Designing a minibinder for the type IV pilus protein PilW

The target is the bacterial type IV pilus biogenesis/stability protein PilW.

Target sequence: MDFRDEEDMLFDVDNLIEEGAVKEAKALLYKVLENYPDYSKAHNHLGWIYHYKMLDYEKAEMHYKLAVKFAGNYHSPYHNYAYLLIDKGYNEEMLTFGEKALQIKTVDESIIFSLIAKAHELNGDFFKAYSYYKKAKQKALRNDFIKDIDASLQRLHNKMSIFQKLKLIFK

Starting binder sequence: VEGVDLDDLDEEGKIRVIPIRFLMRRYGFTEEELEDLSLEDLVDLLWDLRQAEKENGPPTESQRMRIFNFYKNK

The two are predicted to dock like this:
Amino acid sequence: MDFRDEEDMLFDVDNLIEEGAVKEAKALLYKVLENYPDYSKAHNHLGWIYHYKMLDYEKAEMHYKLAVKFAGNYHSPYHNYAYLLIDKGYNEEMLTFGEKALQIKTVDESIIFSLIAKAHELNGDFFKAYSYYKKAKQKALRNDFIKDIDASLQRLHNKMSIFQKLKLIFK
Amino acid sequence: VEGVDLDDLDEEGKIRVIPIRFLMRRYGFTEEELEDLSLEDLVDLLWDLRQAEKENGPPTESQRMRIFNFYKNK
């Protein structure tokens, strides 16, 4: 089978998405999947379309799970599924998935740590959230992502009581 | 399953029909062999056969049935 055909079709998908032709992009992705049902990138693209263009988180999850199943060393579905779990409010699932994702050598640890932190923050576990945001910042390489982490740390401090803040200082 | 228009299916149906069609077309399974498998087992069967084919070439009937029977008898 000629892998260039499926990669060429994904290039066309990206162009269709940029043009706002979401229905056409989806149709092309299903065509790819009919010939390559285990193609992680195709499932990841469908998950992304449902997640961000159609705001259909249940369909996004169906495809992201398959994208992760078939991912091998392809890191993107690990990041994307983690973002979806947070968007769905599935904080406990994010904590479990985050531990699994951290075992994958190609994932960006700073992204995964930041999402674990956000799950803890949403659970009200502010000490663990603080710890994981600090881990994320230490691993981050991009200045814009560091700024996002700093904003999250500030948001966390605004939610914490004075007693909780004092515990961070004396820990 | 072979005559079904994907556009007539909900997303769960699409995700299930695609691997069934591929397994029938590529490896010669019948619909009757596959119809009782869960989606998880269909996906795992597909993955195992694809990895085996990549490593060892097209599976023999004995090899494909050994993998299938593992999932059928879970």

All structures and outcomes below are computational predictions, not laboratory measurements.

1. The first design had isoleucine in place of the binder's Phe22, and predicted binding was greatly reduced. The phenylalanine had rested against Pro37, in a loop of the target, whereas the variant could not be placed on the target with confidence. Flat aromatic rings stack well on proline, and a smaller, branched side chain probably could not supply that surface.

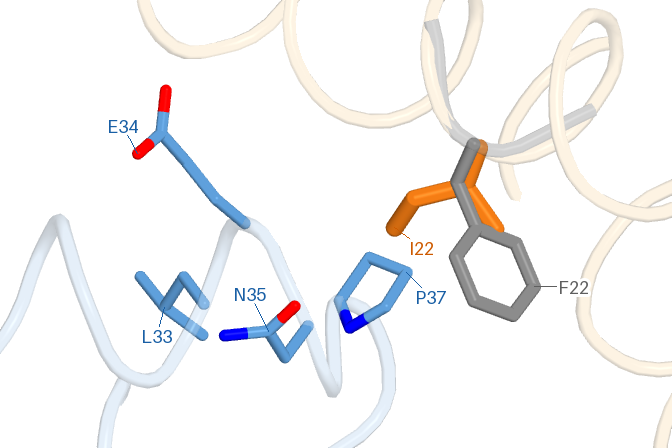
Isoleucine in place of Phe22, overlaid on the earlier pose near target Leu33, Glu34, Asn35 and Pro37, with the old side chain gray, the new one orange and target residues blue. Here and below, any dashes link polar atoms that lie close in one sampled model; the text follows the consensus of the predictions, so the two can differ.

2. With lysine in place of Leu6, predicted affinity decreased sharply. The leucine, in a binder loop, had lain against the target's Glu34; with lysine, no reliable complex emerged. A positive charge near a glutamate looks attractive, but the leucine's nonpolar bulk may have mattered more.

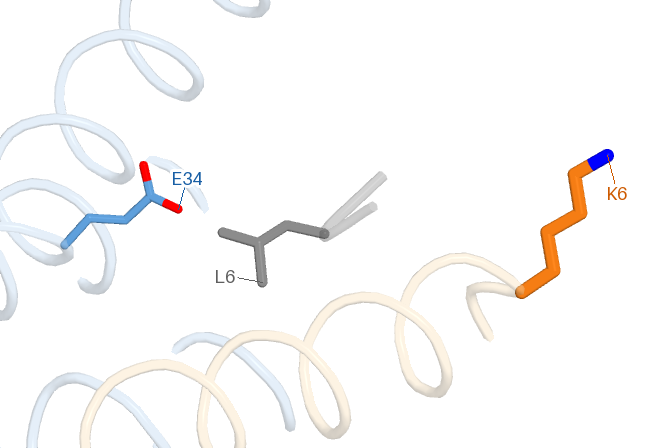
Lysine in place of Leu6, overlaid on the earlier pose beside target Glu34.

3. Arginine in place of Lys14, alanine in place of Leu46, phenylalanine in place of Trp47 and isoleucine in place of Leu49 together gave a design far inferior by the score. Arg14 still touched the target's Tyr30 but lay near the like charge of target Lys26. Ala46 and Phe47 kept their predecessors' partners, and position 49 stayed off the interface. Elsewhere, despite some new packing, the binder's Arg21 and Arg25 lost their polar links to target Glu34. Charge repulsion and the smaller side chain at 46 were plausible causes, though neither was tested alone.

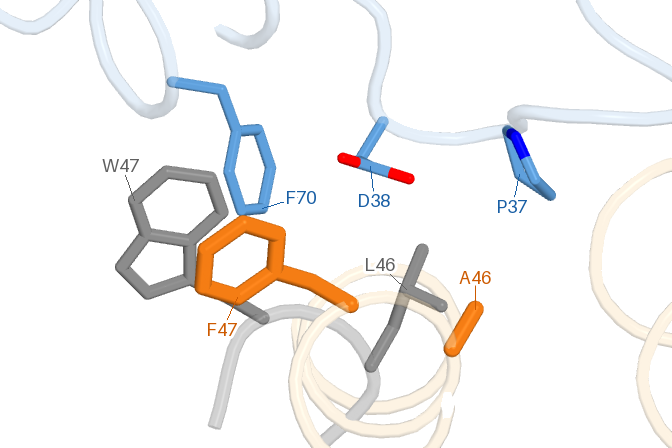
Phenylalanine in place of Trp47 and alanine in place of Leu46, with target Pro37, Asp38 and Phe70.

4. The next design, with phenylalanine in place of Trp47 and arginine in place of Lys54, was predicted to bind more tightly. Both sites lay in the binder's third helix. Trp47 had contacted the target's Asp38 and Phe70, while Phe47 lay against Lys69 and Phe70. Lys54 had only grazed Asp38, but Arg54 formed a salt bridge with it, a pairing suited to arginine's long reach and broad charged tip. Either swap could have contributed, and both were carried forward in the best design so far.

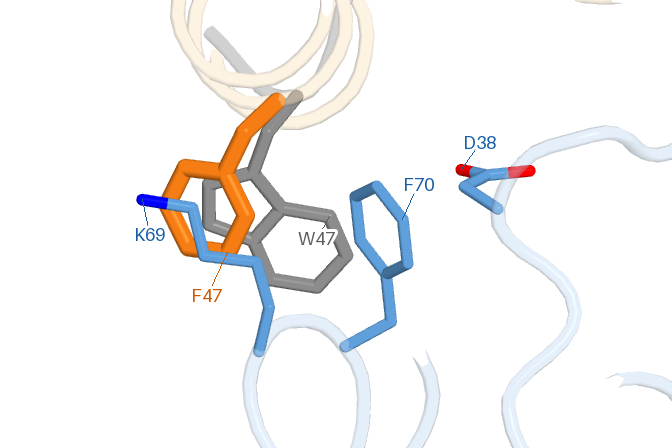
Phenylalanine in place of Trp47, with target Asp38, Lys69 and Phe70.

5. Alanine in place of Pro19 increased predicted affinity. The proline, in the binder's first helix, had merely brushed the target's Pro37, and alanine made no lasting contact. However, the binder's Arg25 gained a hydrogen bond to the backbone of target Asn35. Proline lacks the backbone hydrogen that a helix normally uses, so removing it may have let this helix settle better. This became the best design so far.

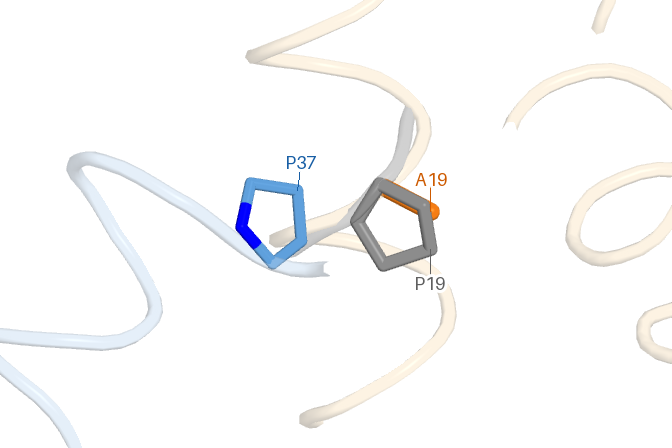
Alanine in place of Pro19, with target Pro37.

6. This design had arginine in place of Glu11, threonine in place of Ile18, leucine in place of Phe22 and methionine in place of Asp44, and it was predicted to bind far more weakly. No dependable binding arrangement was found. Glu11 had hydrogen-bonded to the target's Tyr30, Tyr50 and His63, a cluster suited to a carboxylate. Ile18 had covered target Leu33, Glu34 and Pro37, Phe22 had met Asn35 and Pro37, and Asp44 had formed a salt bridge with Lys69. With so much disturbed at once, no single swap could be blamed.

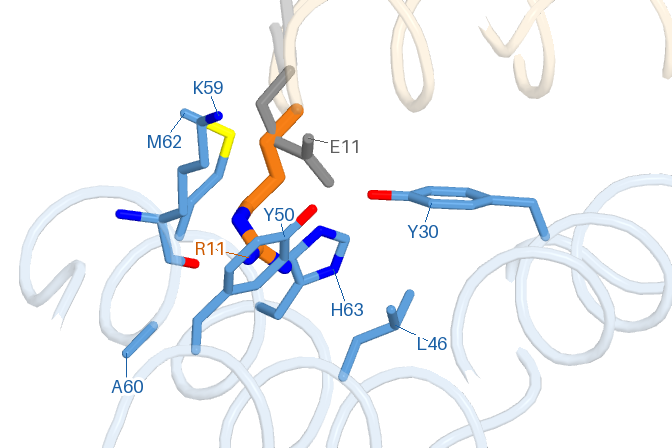
Arginine in place of Glu11, overlaid on the earlier pose among target residues including Tyr30, Tyr50, Lys59, Met62 and His63.

7. Predicted binding was much reduced by aspartate in place of Glu12 together with methionine in place of Leu46. Asp12 packed against the target's Met62, which Glu12 had hardly reached. Met46 kept the leucine's contacts with target Pro37 and Phe70 but lost Asp38. Methionine is more flexible than leucine and aspartate is less favorable in helices than glutamate, but the small contact changes did not explain so large a drop.

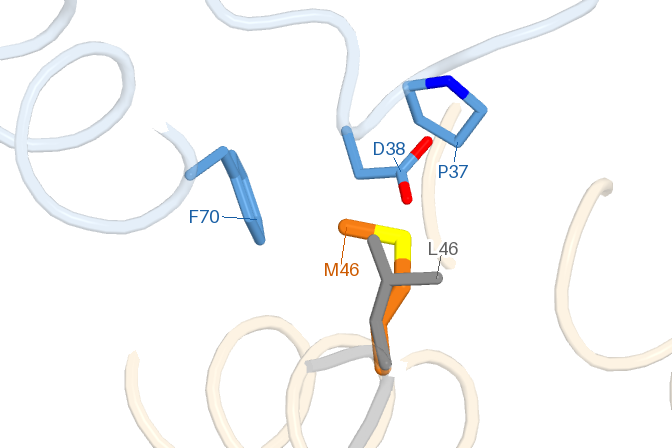
Methionine in place of Leu46, with target Pro37, Asp38 and Phe70.

8. Tyrosine in place of Phe22, combined with leucine in place of Val43, made a design greatly inferior by the score. Tyr22 kept the ring's contacts with the target's Asn35 and Pro37. Val43 had sat against target Leu66, Lys69 and Phe70, and Leu43 traded Lys69 for Pro37. The binder's Ile15 also lost target Leu66, its Phe47 lost Lys69, and its Arg25 lost Asn35. Leucine's different shape may have shifted the packing, although the tyrosine could have shared the blame.

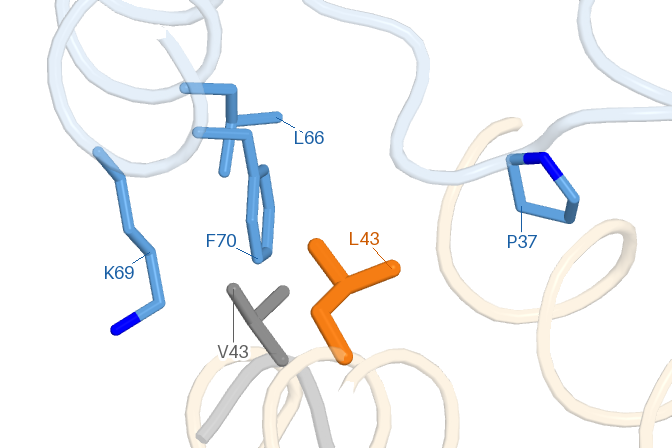
Leucine in place of Val43, with target Pro37, Leu66, Lys69 and Phe70.

9. Asparagine in place of Asp5 left predicted binding essentially unchanged. Neither residue at this binder loop position made steady contact with the target, so the charge there appeared to matter little. The swap was not kept.

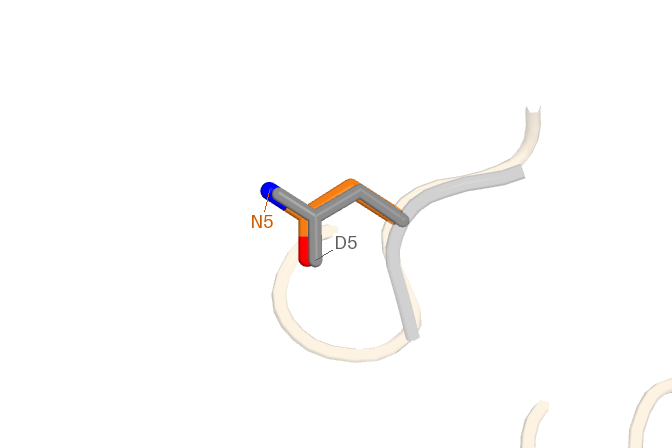
Asparagine in place of Asp5, with no target residue close enough to draw.

10. With methionine in place of Leu6, valine in place of Ile15, leucine in place of Ile18 and tyrosine in place of Phe22, predicted affinity decreased. Met6 let go of the target's Glu34. The shorter Val15 kept target Met62 and Leu66 but lost His63, while Leu18 kept Leu33 and Glu34 but lost Pro37. Tyr22 retained the old ring's partners. Each swap was chemically mild, yet together they seemed to loosen the fit.

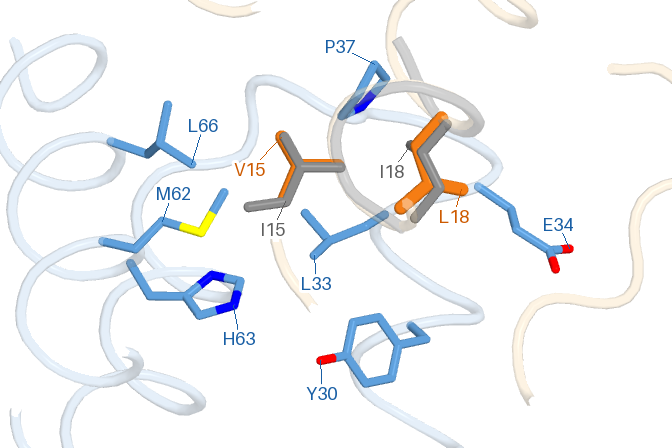
Leucine in place of Ile18 and valine in place of Ile15, with target residues including Leu33, Glu34, Pro37, Met62, His63 and Leu66.

11. A design with histidine in place of Leu6 and tyrosine in place of Phe47 was predicted to bind more weakly. His6 made only slight contact with the target's Glu34, while Tyr47 still lay against target Lys69 and Phe70. The binder's Arg25 lost its bond to target Asn35. The result fitted a preference for leucine at position 6, though a cost from the tyrosine's hydroxyl could not be excluded.

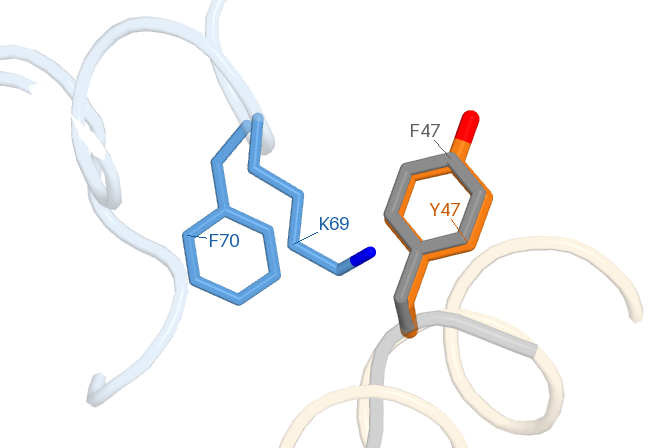
Tyrosine in place of Phe47, with target Lys69 and Phe70.

12. Leucine in place of Glu12 and threonine in place of Phe22 reduced predicted binding severely. The variant had no trustworthy position on the target. Glu12 had scarcely touched the target's Met62, whereas Phe22 had covered Asn35 and Pro37. Losing the ring was the likelier cause, since isoleucine alone at 22 had produced a similar result.

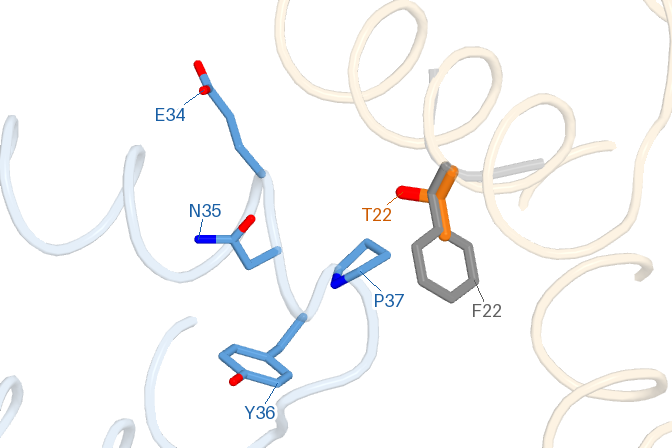
Threonine in place of Phe22, overlaid on the earlier pose beside target Glu34, Asn35, Tyr36 and Pro37.

13. With glutamine in place of Met65, the design was about equal by the score to the best design so far. This site in the binder's fourth helix had no regular target partner before or after, which probably explained its tolerance of a polar residue. Met65 was retained.

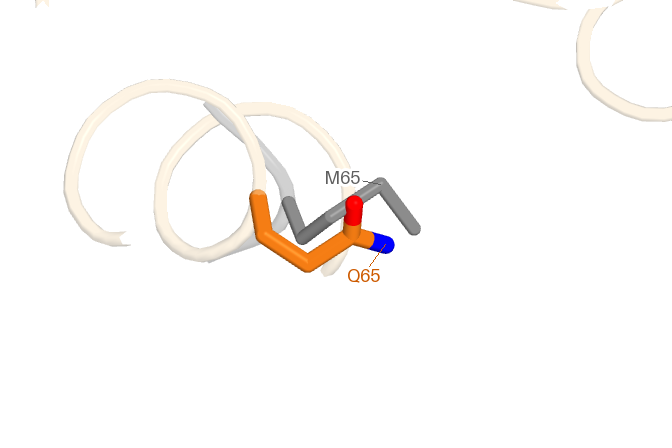
Glutamine in place of Met65, with no target residue close enough to draw.

14. Glycine in place of Ala19, serine in place of Asn56, methionine in place of Pro58 and leucine in place of Phe68 together improved predicted binding. None of these binder positions held a steady target contact in either design, and the binder's Arg25 lost its bond to target Asn35. The contacts therefore did not explain the gain. Because glycine usually weakens helices, simple helix stabilization at 19 was also an unlikely explanation. All four swaps entered the best design so far.

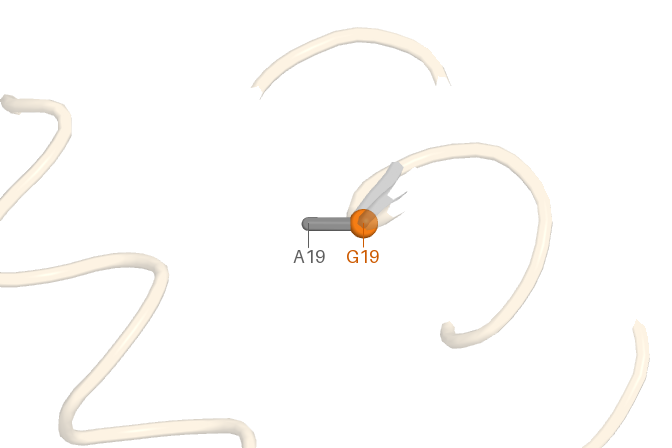
Glycine in place of Ala19, with no target residue close enough to draw.

15. Isoleucine in place of Val43 left predicted affinity about the same. Like valine, it packed against the target's Leu66, Lys69 and Phe70. Both side chains branch next to the backbone, unlike leucine, which may explain why the fit was preserved. Val43 stayed.

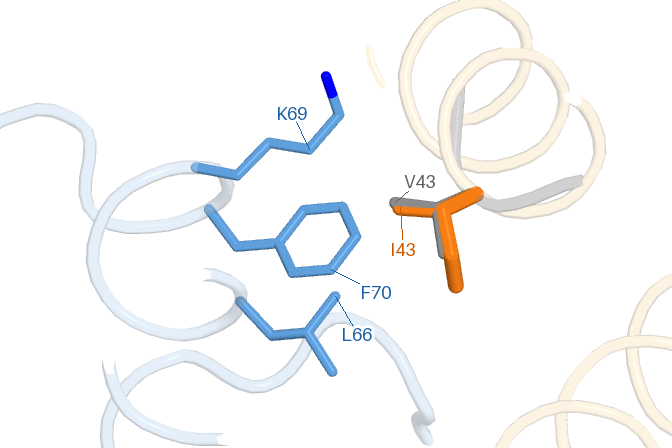
Isoleucine in place of Val43, with target Leu66, Lys69 and Phe70.

The best design overall was design 14, which was far superior to the start by the score and had a confidently predicted interface. It differed from the start by Gly19, Phe47, Arg54, Ser56, Met58 and Leu68.

Final binder sequence: VEGVDLDDLDEEGKIRVIGIRFLMRRYGFTEEELEDLSLEDLVDLLFDLRQAERESGMPTESQRMRILNFYKNK

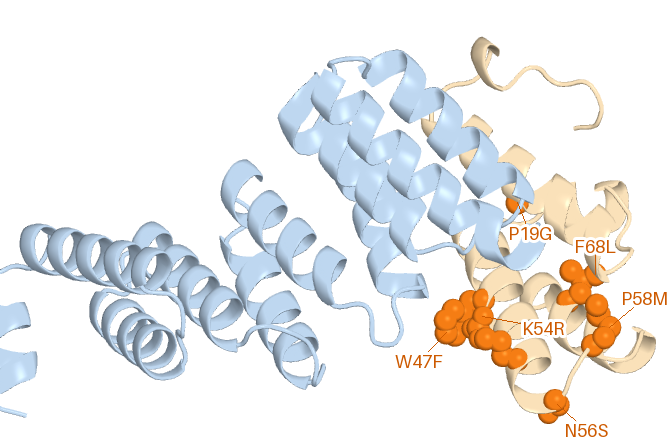
The final complex, with the target pale blue, the binder pale orange and side chains that differ from the start as orange spheres.

Against PilW, the predictions favored an interface carried by the binder's first and third helices. In the first, Glu11 supplied a carboxylate for the target's Tyr30, Tyr50 and His63. Ile15 provided nonpolar packing against target Met62, His63 and Leu66, and Ile18 against Leu33, Glu34 and Pro37, while binder Arg25 reached the backbone of target Glu34. Swaps at 11, 15 and 18 came only in groups, so their individual importance remained uncertain. The clearest single-swap evidence favored Phe22 over target Pro37 and, in the binder's loop, Leu6 beside target Glu34.

In the third helix, the predictions favored valine or isoleucine at 43, leucine at 46 and phenylalanine at 47, all gathered around the target's Phe70. Complementary charges flanked this patch, with binder Asp44 meeting target Lys69 and binder Arg50 and Arg54 meeting target Asp38.

The predictions argued against giving up the ring at binder position 22, putting lysine at 6 or keeping proline at 19. Less certainly, they disfavored reversing the charge at 11, arginine at 14, and reshaping the nonpolar side chains at 15, 18 and 46. Even conservative swaps deserved caution where the two proteins packed closely.